Interviewer: What is the target, and where does the binder sit on it?

Designer: It is a DUF4292 domain-containing protein from a Flavobacteriales bacterium, and the sequence used may be only one domain of it. The site is a patch of strands with greasy residues (Val48, Leu63, Ile65, Val77, Phe100) among charged ones (Lys67, Arg75, Asp88). Beside it lie Asp46, Ile204 and a loop running from Thr80 to Lys85.

Interviewer: Here are the starting sequences, the binder being an 80-residue minibinder.

Target: MKFLRTNMLVMFLLSACTVSTVKHLKETSTDITSFKNPYFADAEKDYVYKTNITAYSHQFGGLMIIKKMANRHHRIVFTTEMGNKMFDAELNNGNFKINFIVEQLDRKALIHTLEKDFSILLQDNVDVVQSFENEYFRVYKSSLDKRFNYYFTNKTNRQLEKIINTTKTKEKVEISFKSKDGLTADFVLIEHKDIKLKVQLVAI

Starting binder: MSVYEELFPGNEEREKEFIKYFAHKAIFDGSDDPVNPEIFLRILLEFLKKTGGKDFKHSEKEAREIIKRRKKLELDDDDD

Predicted complex (target, then binder):
């Protein structure tokens, strides 16, 4: 009785630690040890988007421009429709620097959240610690600052379709993509599970 | 309707080309200062000159009036 109950408790606790992201996936051997993010990777391109940011009851529409400046270095500029900067930031070797931000967006919590979102979105290469699959996806898992990123690639065309950021037990952020060529993200949607923040990018 | 759609009615390809040109010139090479209507118009006219403006449907005067009106609308929204 005690031995059987102890084994049942351990199995129950292990099941409760499984994040829903992988519940419908089968673990498989890793075919790669480093996953290369295909998006925002061409330093010769300006990635220009019609952008909507929804933060609680506020909406901010405009243009977002993302440019790879060098290895592990991107510039992100968000403007009004007609070009007035709302923020101008750089992500450089993991350091997020604000070059300019309007007072309306100068909130520590928002800036911290955008830093995390762009750090996920713009990371060039990640170490793969575990792999999974189902009928549709091959999924690569990486670790980032006590979180995990799951990169969902389509098994047929190998395109990156979404990234899910999690704790050990809960999904926190989903970034979904649509791409015609697998190299340019024509549509990007960043959705948060626990806060009312959404970022939508529609390629120009 | 955006300012870009109004400047390039029925010509989505030219609209996109101008937005990309504008983004590069005004946002990456420009200052943090607000883009006033004359700066916007100058960038538009430069784009048309470089790319051939044969399919542009507005006179310079008409384009200036579109830009001024859309800029005023953008600024009035920002005040609210």
């Amino acid at each position: 009785m005690k031995f059987l109950r102890t084994n049942m408790l351990v199995m129950f606790l292990l099941s409760a630690c499984t994040v829903s992201t992988v519940k419908h996936l089968k673990e498989t051997s890793t075919d790669i040890t480093s996953f290369k993010n295909p998006y925002f990777a061409d330093a010769e391109k300006d990635y220009v988007y019609k952008t909507n940011i929804t933060a609680y009851s506020h909406q901010f529409g405009g243009l977002m421009i993302i440019k790879k400046m060098a290895n592990r270095h991107h510039r992100i500029v968000f403007t009004t429709e007609m070009g007035n900067k709302m923020f101008d930031a750089e992500l450089n070797n993991g350091n997020f620097k604000i070059n300019f931000i309007v007072e309306q967006l100068d909130r520590k919590a928002l800036i911290h959240t955008l830093e995390k979102d762009f750090s996920i979105l713009l990371q060039d290469n990640v170490d793969v610690v575990q792999s999974f699959e189902n009928e549709y996806f091959r999924v690569y898992k990486s670790s980032l600052d006590k979180r995990f990123n799951y990169y969902f690639t389509n098994k047929t065309n190998r395109q990156l379709e979404k990234i899910i950021n999690t704790t050990k037990t809960k999904e926190k952020v989903e970034i979904s993509f649509k791409s015609k060529d697998g190299l340019t993200a024509d549509f990007v949607l960043i959705e948060h599970k626990d806060i009312k923040l959404k970022v939508q990018l529609v390629a120009i | 309707m955006s300012v870009y759609e109004e400047l390039f009615p029925g010509n989505e390809e030219r609209e996109k080309e101008f937005i990309k040109y504008f983004a590069h010139k005004a946002i990456f090479d420009g200052s943090d200062d607000p883009v006033n209507p004359e700066i916007f118009l100058r960038i538009l006219l430069e784009f048309l000159k470089k790319t051939g403006g044969k399919d542009f449907k507005h006179s310079e005067k008409e384009a200036r009036e579109i830009i001024k009106r859309r800029k005023k609308l953008e600024l009035d929204d920002d005040d609210d």

Designer: In the starting model, the binder's helix 2 covers the strands, while helix 4 leans on the target's 80 to 85 loop. All of this is computed: the structures are models, and each effect is a structure prediction model's judgement of the interface, with no experiment behind it. An edit joins the working design only if the variant is predicted to be better.

Interviewer: Start with Lys71 on the binder's helix 4. It lies against target Met82 and hydrogen-bonds to target Asn84. What's the verdict on K71Q?

Designer: Neutral. Predicted binding is unchanged, so Lys71 stays. Gln71 still rests on Met82 but gives up the Asn84 bond. Glutamine is also long and polar, which may be why the swap is tolerated.

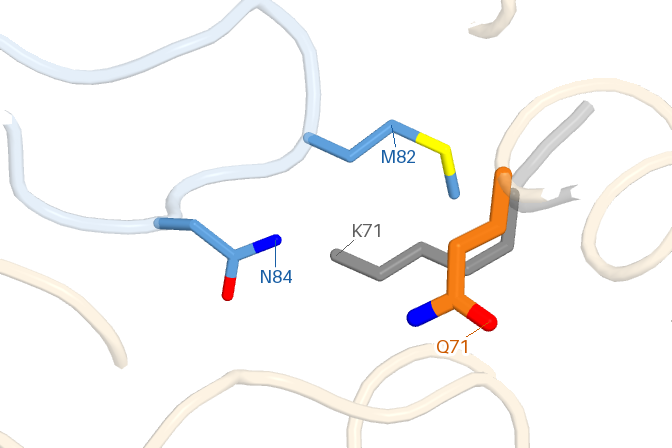
Close-up of K71Q, with the old side chain in gray, the new one in orange and target residues Met82 and Asn84 in blue. Throughout, dashed lines are the polar contacts of just the one model drawn; only those that persist from model to model count as bonds in the text.

Interviewer: Next is Lys20 on helix 2, which touches target Ile204. Does K20R compromise recognition of the target?

Designer: No, recognition is predicted to be unaffected, and the working design keeps Lys20. Arg20 stays against Ile204 and adds a hydrogen bond to that residue's backbone. The positive charge and long chain are both preserved, which probably explains the small effect.

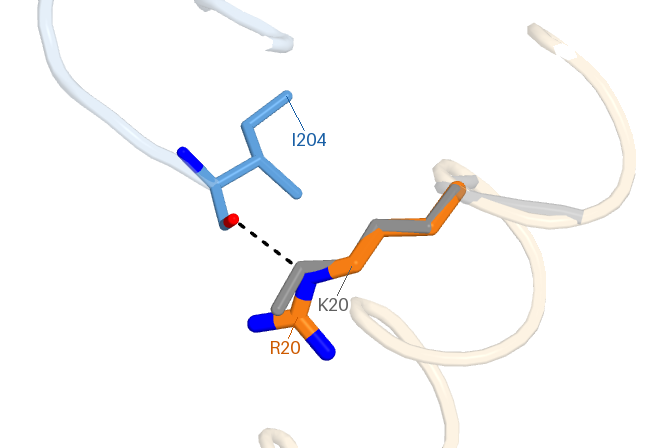
Close-up of K20R beside target Ile204.

Interviewer: Back to Lys71, with its Met82 and Asn84 contacts. Does the binder bind the target better with K71V?

Designer: No, the prediction is worse, and the edit is dropped. Val71 only grazes Met82 and has no bond to Asn84. Since glutamine is tolerated here without that bond, the likelier problem is valine's short side chain, which can't cover Met82.

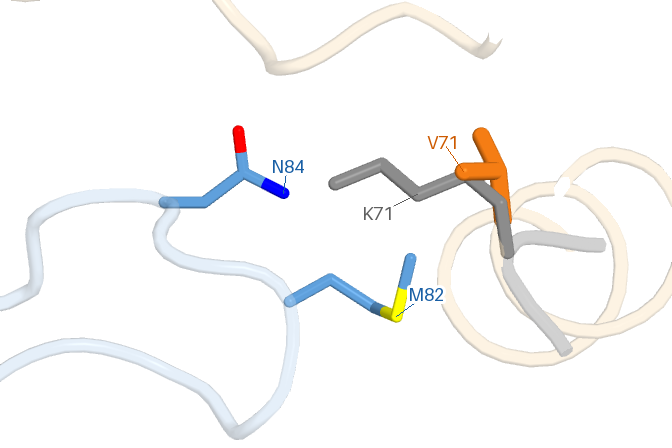
Close-up of K71V near target residues Met82 and Asn84.

Interviewer: Now a triple variant, K16E/I67F/E74K. Lys16 touches target Ile204, and Ile67 touches Met82. Glu74 hydrogen-bonds to Thr80 and to the backbone of Met82, and lies against both. Is the variant likely to gain or lose affinity for the target?

Designer: Likely to lose a great deal of affinity, so none of the three is kept. Glu16 and Phe67 hold their old contacts, but Lys74 has no lasting contact with the target, and Lys71 slips off Met82. The lost hydrogen bonds at position 74 are a plausible cause, though the edits aren't separated.

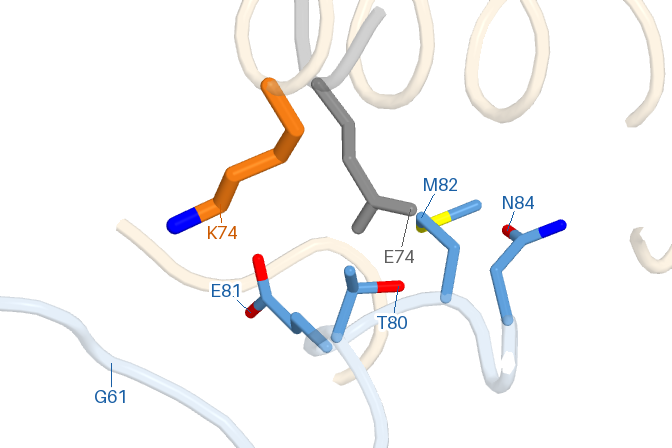
Close-up of E74K, with target residues Gly61, Thr80, Glu81, Met82 and Asn84.

Interviewer: What's the verdict on F22S/F40V/I67V? All three original side chains press on target Met82, and Phe22 also reaches Gly83.

Designer: Unfavourable, with much weaker predicted binding; the working design is unchanged. Val40 and Val67 still meet Met82, but Ser22 loses the target altogether. Binder Asp32 also loses its salt bridge with target Lys85. Shrinking three greasy side chains at once probably strips cover from Met82, but the shares can't be divided.

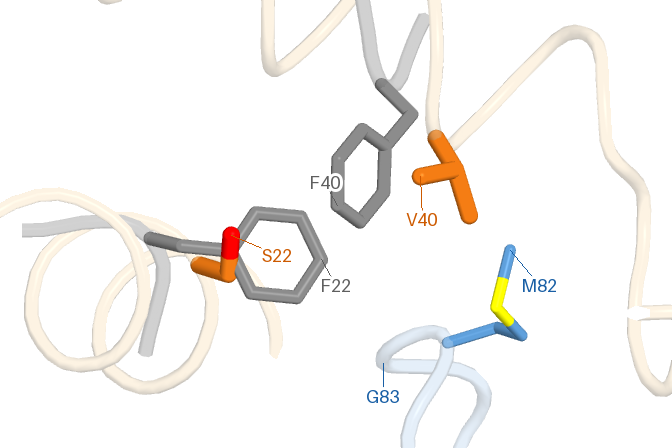
Close-up of F22S and F40V beside target residues Met82 and Gly83.

Interviewer: Does K16P compromise recognition? Lys16 only has that contact with target Ile204.

Designer: No, recognition is predicted to hold, but with no gain Lys16 stays. Pro16 has little more than a passing touch on Ile204. Proline is often awkward in a helix, yet no penalty appears, so the lysine's contact probably contributes little.

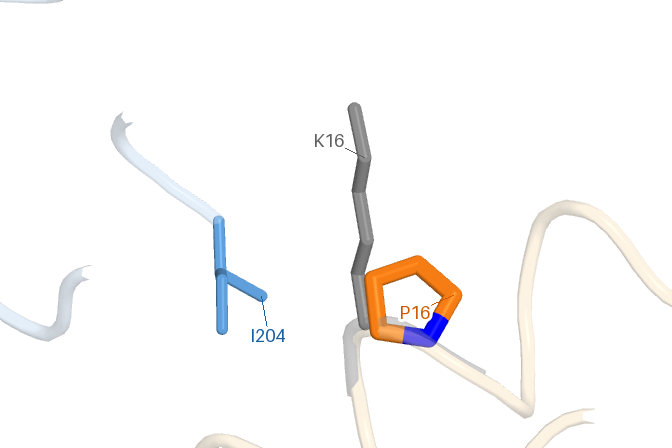
Close-up of K16P near target Ile204.

Interviewer: Next, K20Q/F28M/R70Q. Lys20 touches target Ile204 and Phe28 lies on Lys67. Arg70 forms a salt bridge with Glu81 and covers Met82. Does the binder bind the target better with these edits?

Designer: No, much worse by prediction, and all three are discarded. Met28 actually touches more, reaching Ile65, Lys67, Arg75 and Val77, while Gln20 moves to Val48. Gln70, though, loses both of its target contacts. Removing a positive charge facing Glu81 may hurt, but the loss of the aromatic ring at 28 could matter as well.

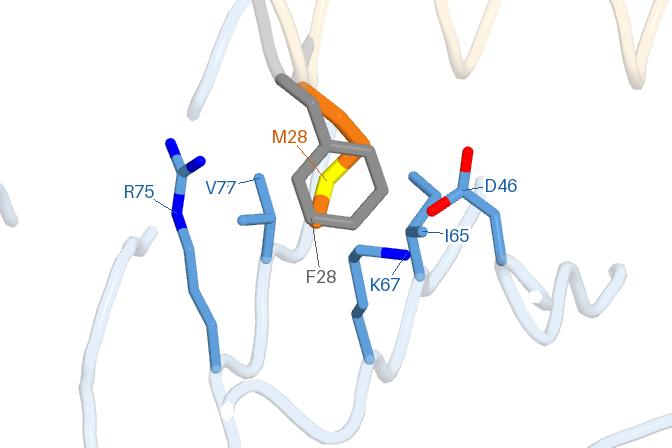
Close-up of F28M, with target residues Asp46, Ile65, Lys67, Arg75 and Val77.

Interviewer: Ile19, on helix 2, sits against target Leu63 and Ile204. Is the I19F variant likely to gain or lose affinity?

Designer: Likely to lose affinity, and by a large margin, so Ile19 remains. Phe19 touches the same two residues, so the contacts don't explain the drop. Phenylalanine is bulkier and may fit poorly here, but that is only a guess.

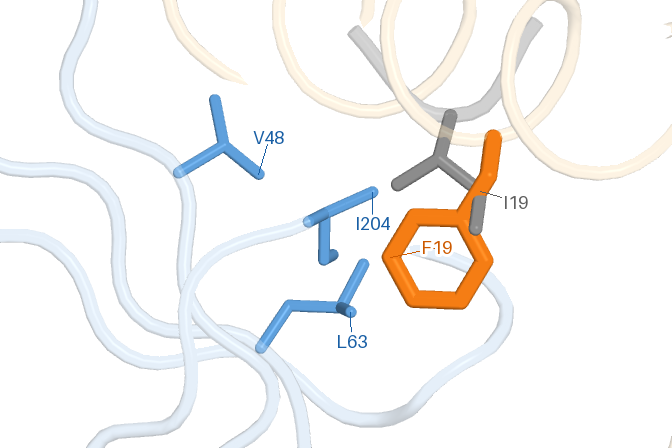
Close-up of I19F, with target residues Val48, Leu63 and Ile204.

Interviewer: One residue further along that helix face is Ile27, resting on target Ile65. What's the verdict on I27A?

Designer: Favourable: binding is predicted to improve, and I27A enters the working design. Ala27 touches Ile65 and Val77, and its backbone hydrogen-bonds to Lys85. Lys20 now reaches Val48 too, although Val3 loses its contacts with Glu81. The smaller side chain may let the helix settle closer to the strands.

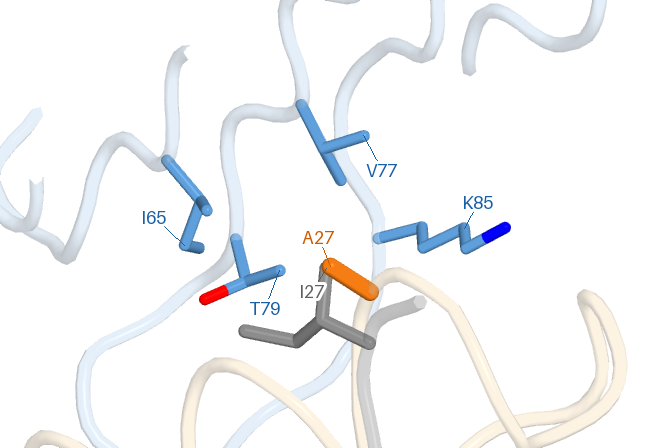
Close-up of I27A, with target residues Ile65, Val77, Thr79 and Lys85.

Interviewer: With Ala27 in place, consider F22Y/F28H/E74R. Phe22 covers target Met82 and Gly83, and Phe28 covers Ile65, Lys67 and Arg75. Glu74 bonds to Thr80 and to the backbones of Glu81 and Met82. Do these edits compromise recognition?

Designer: Yes, recognition is predicted to be badly compromised, and none is adopted. Tyr22 keeps its contacts and adds a hydrogen bond to Met82's backbone. His28 bonds to Asp46 but covers only Lys67, and Arg74 scarcely meets Thr80. The lost bonds at 74 and thinner cover at 28 are both suspects, and this variant can't choose between them.

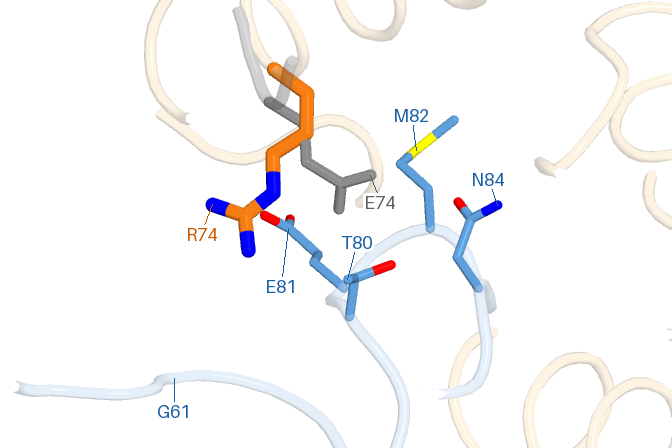
Close-up of E74R, with target residues Gly61, Thr80, Glu81, Met82 and Asn84.

Interviewer: Asp33 is in a binder loop and has no lasting contact with the target. Does the binder bind better with D33P?

Designer: No, about the same by prediction, so Asp33 stays for now. Pro33 makes no contact either. Its neighbour Asp32 loses a salt bridge with target Lys85, but also leaves the like-charged Asp88. Those two changes may roughly cancel.

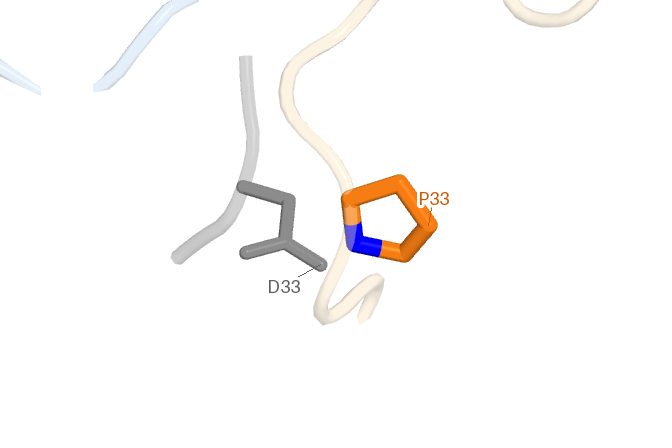
Close-up of D33P, with no target residue close enough to be drawn.

Interviewer: Ala23, on helix 2, touches target Val48 and Ile65. Is A23L likely to gain or lose affinity?

Designer: Likely neither; affinity probably holds, and Ala23 is retained. Leu23 spreads over Leu63, Met64, Ile65 and Thr79, but Ala27 loses Ile65. The larger greasy side chain may simply trade one set of contacts for another.

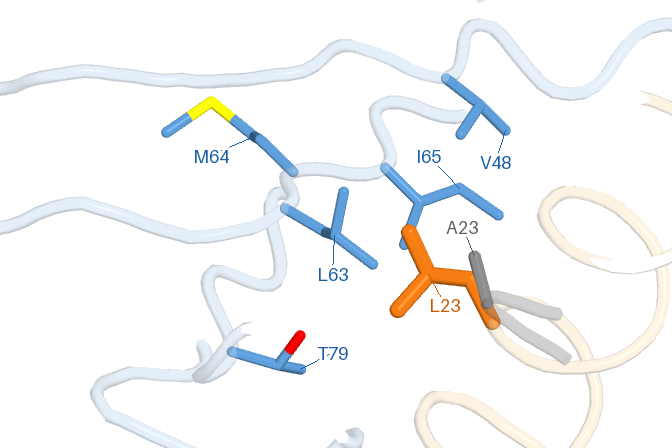
Close-up of A23L, with target residues Val48, Leu63, Met64, Ile65 and Thr79.

Interviewer: And the same edit in company, S2G/K16V/A23L? Ser2 just brushes target Glu81, Lys16 touches Ile204, and Ala23 is as before. What's the verdict?

Designer: Unfavourable, with weaker predicted binding, so the working design stands. Gly2 gains a backbone hydrogen bond to Glu81, Val16 keeps Ile204, and Leu23 spreads over the strands again. Ile19 loses Leu63, however, and Ala27 loses Ile65. As A23L alone is predicted neutral, the drop seems to need S2G, K16V or the combination; the contacts don't say which.

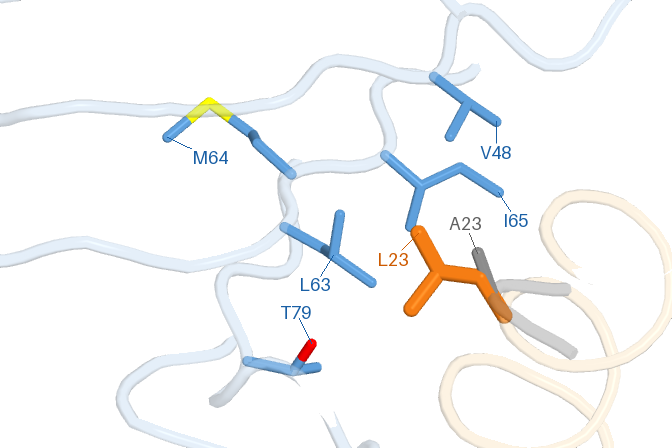
Close-up of A23L in the triple variant, with target residues Val48, Leu63, Met64, Ile65 and Thr79.

Interviewer: Take Ser2 alone, then, with its light touch on Glu81. Does S2T compromise recognition?

Designer: No, recognition is predicted to be unaffected, and Ser2 stays. Thr2 makes only glancing contact with Lys50 and Glu81. The two side chains are similar, both small and polar, so a small effect is unsurprising.

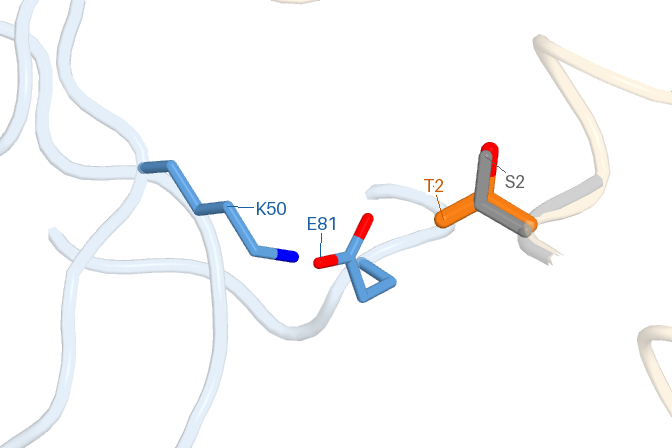
Close-up of S2T near target residues Lys50 and Glu81.

Interviewer: Phe22 again, lying on target Met82 and Gly83. Does the binder bind better with F22H?

Designer: No, worse by prediction, so Phe22 stays. His22 makes only weak contact with Met82 and Gly83, Ala23 loses Val48, and Asp32 loses its salt bridge with Lys85. Histidine is smaller and more polar than phenylalanine, so it is probably a poorer partner for Met82.

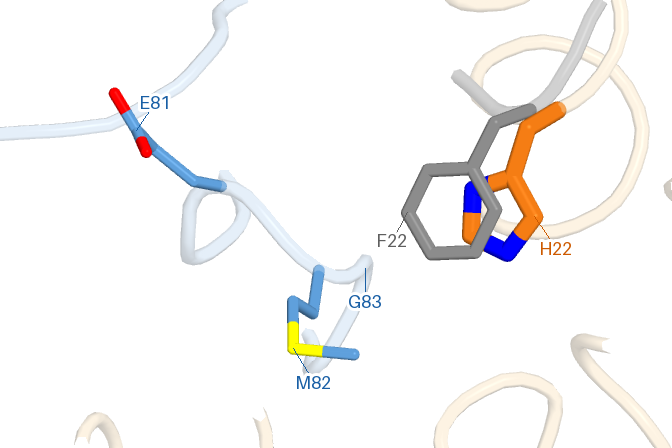
Close-up of F22H, with target residues Glu81, Met82 and Gly83.

Interviewer: Now D33P returns in D33P/P34T/D78L. Asp33 and Asp78 have no lasting target contact, and Pro34 only skims Asn84. Is this variant likely to gain or lose affinity?

Designer: Likely to gain affinity, by prediction, so all three edits join I27A in the working design. Pro33 now lies against Lys85 and Phe100, with a backbone-to-backbone hydrogen bond to Lys85. Thr34 rests on Asn84 and Leu78 on Thr80, while Asp32 loses its target contacts. The added contacts probably help. D33P alone is predicted neutral, so the gain depends on P34T, D78L or the combination.

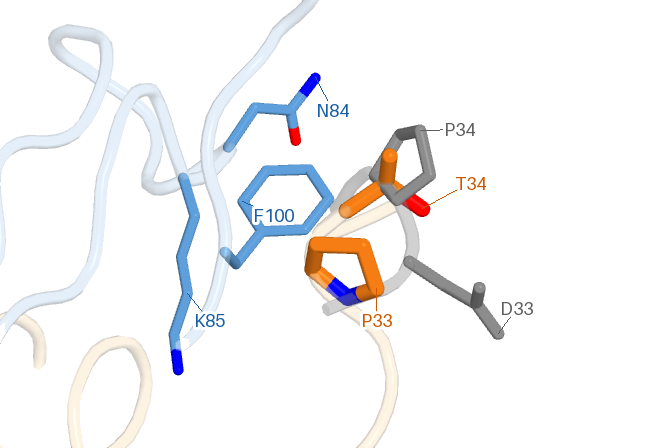
Close-up of D33P and P34T, with target residues Asn84, Lys85 and Phe100.

Interviewer: In this working design, Arg70 covers target Met82 but has no salt bridge to Glu81. What's the verdict on R70H?

Designer: Neutral. Predicted binding is unchanged, and Arg70 is kept. His70 still covers Met82, which may be all this position supplies here.

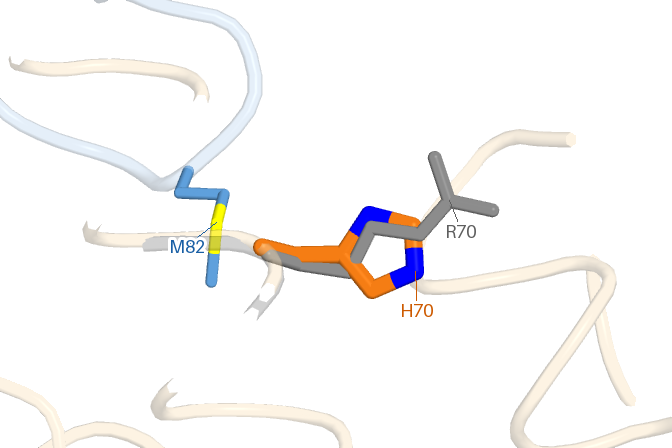
Close-up of R70H beside target Met82.

Interviewer: Finally Glu74 by itself, with its bonds to Thr80 and the backbones of Glu81 and Met82. Does E74T compromise recognition?

Designer: Yes, recognition is predicted to be compromised, and Glu74 stays. Thr74 merely skirts Glu81 and Met82 and keeps none of those hydrogen bonds. Threonine is polar too, but probably too short to replace glutamate.

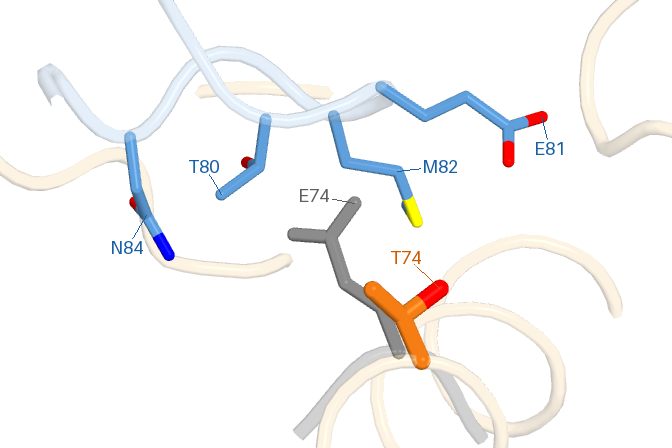
Close-up of E74T, with target residues Thr80, Glu81, Met82 and Asn84.

Interviewer: So which design ends up best?

Designer: The one carrying I27A, D33P, P34T and D78L, which is predicted to bind better than the start.

Final binder: MSVYEELFPGNEEREKEFIKYFAHKAAFDGSDPTVNPEIFLRILLEFLKKTGGKDFKHSEKEAREIIKRRKKLELDDLDD

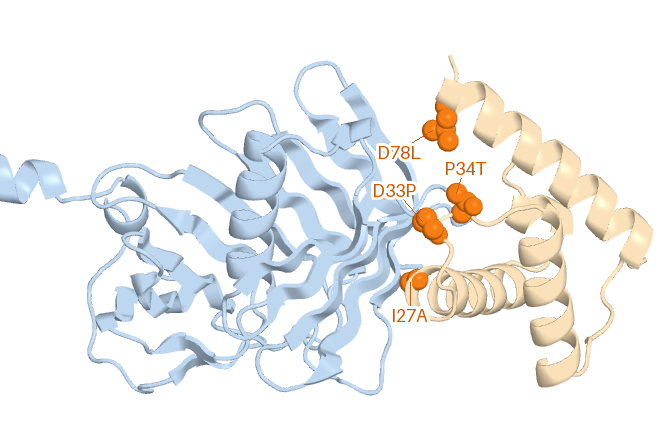
The whole final complex, with the target in pale blue, the binder in pale orange and the side chains that differ from the start as orange spheres.

Interviewer: What does this target want from a binder?

Designer: The predictions favor a close-fitting greasy helix over the strands. That means isoleucine at 19, where phenylalanine does badly despite the same contacts, and a small alanine at 27. Phenylalanine at 22 suits Met82 and Gly83; histidine is worse there, and serine and tyrosine appear only in failing combinations. Phenylalanine at 28 looks worth keeping, but its replacements were never tested alone.

Against the 80 to 85 loop, they favor glutamate at 74 for its hydrogen bonds. Threonine alone weakens the prediction, and lysine and arginine occur only in much weaker combinations. Position 71 wants a long polar chain that reaches Met82, so lysine or glutamine rather than valine. Proline at 33, threonine at 34 and leucine at 78 help as a set, with their shares unresolved.

Some single swaps look nearly free: proline at 16, arginine at 20, leucine at 23, threonine at 2, and histidine at 70 in the latest background. That freedom doesn't extend to every substitution or combination. The things to avoid are extra bulk at 19, lost aromatic cover at 22, and short side chains at 71 or 74.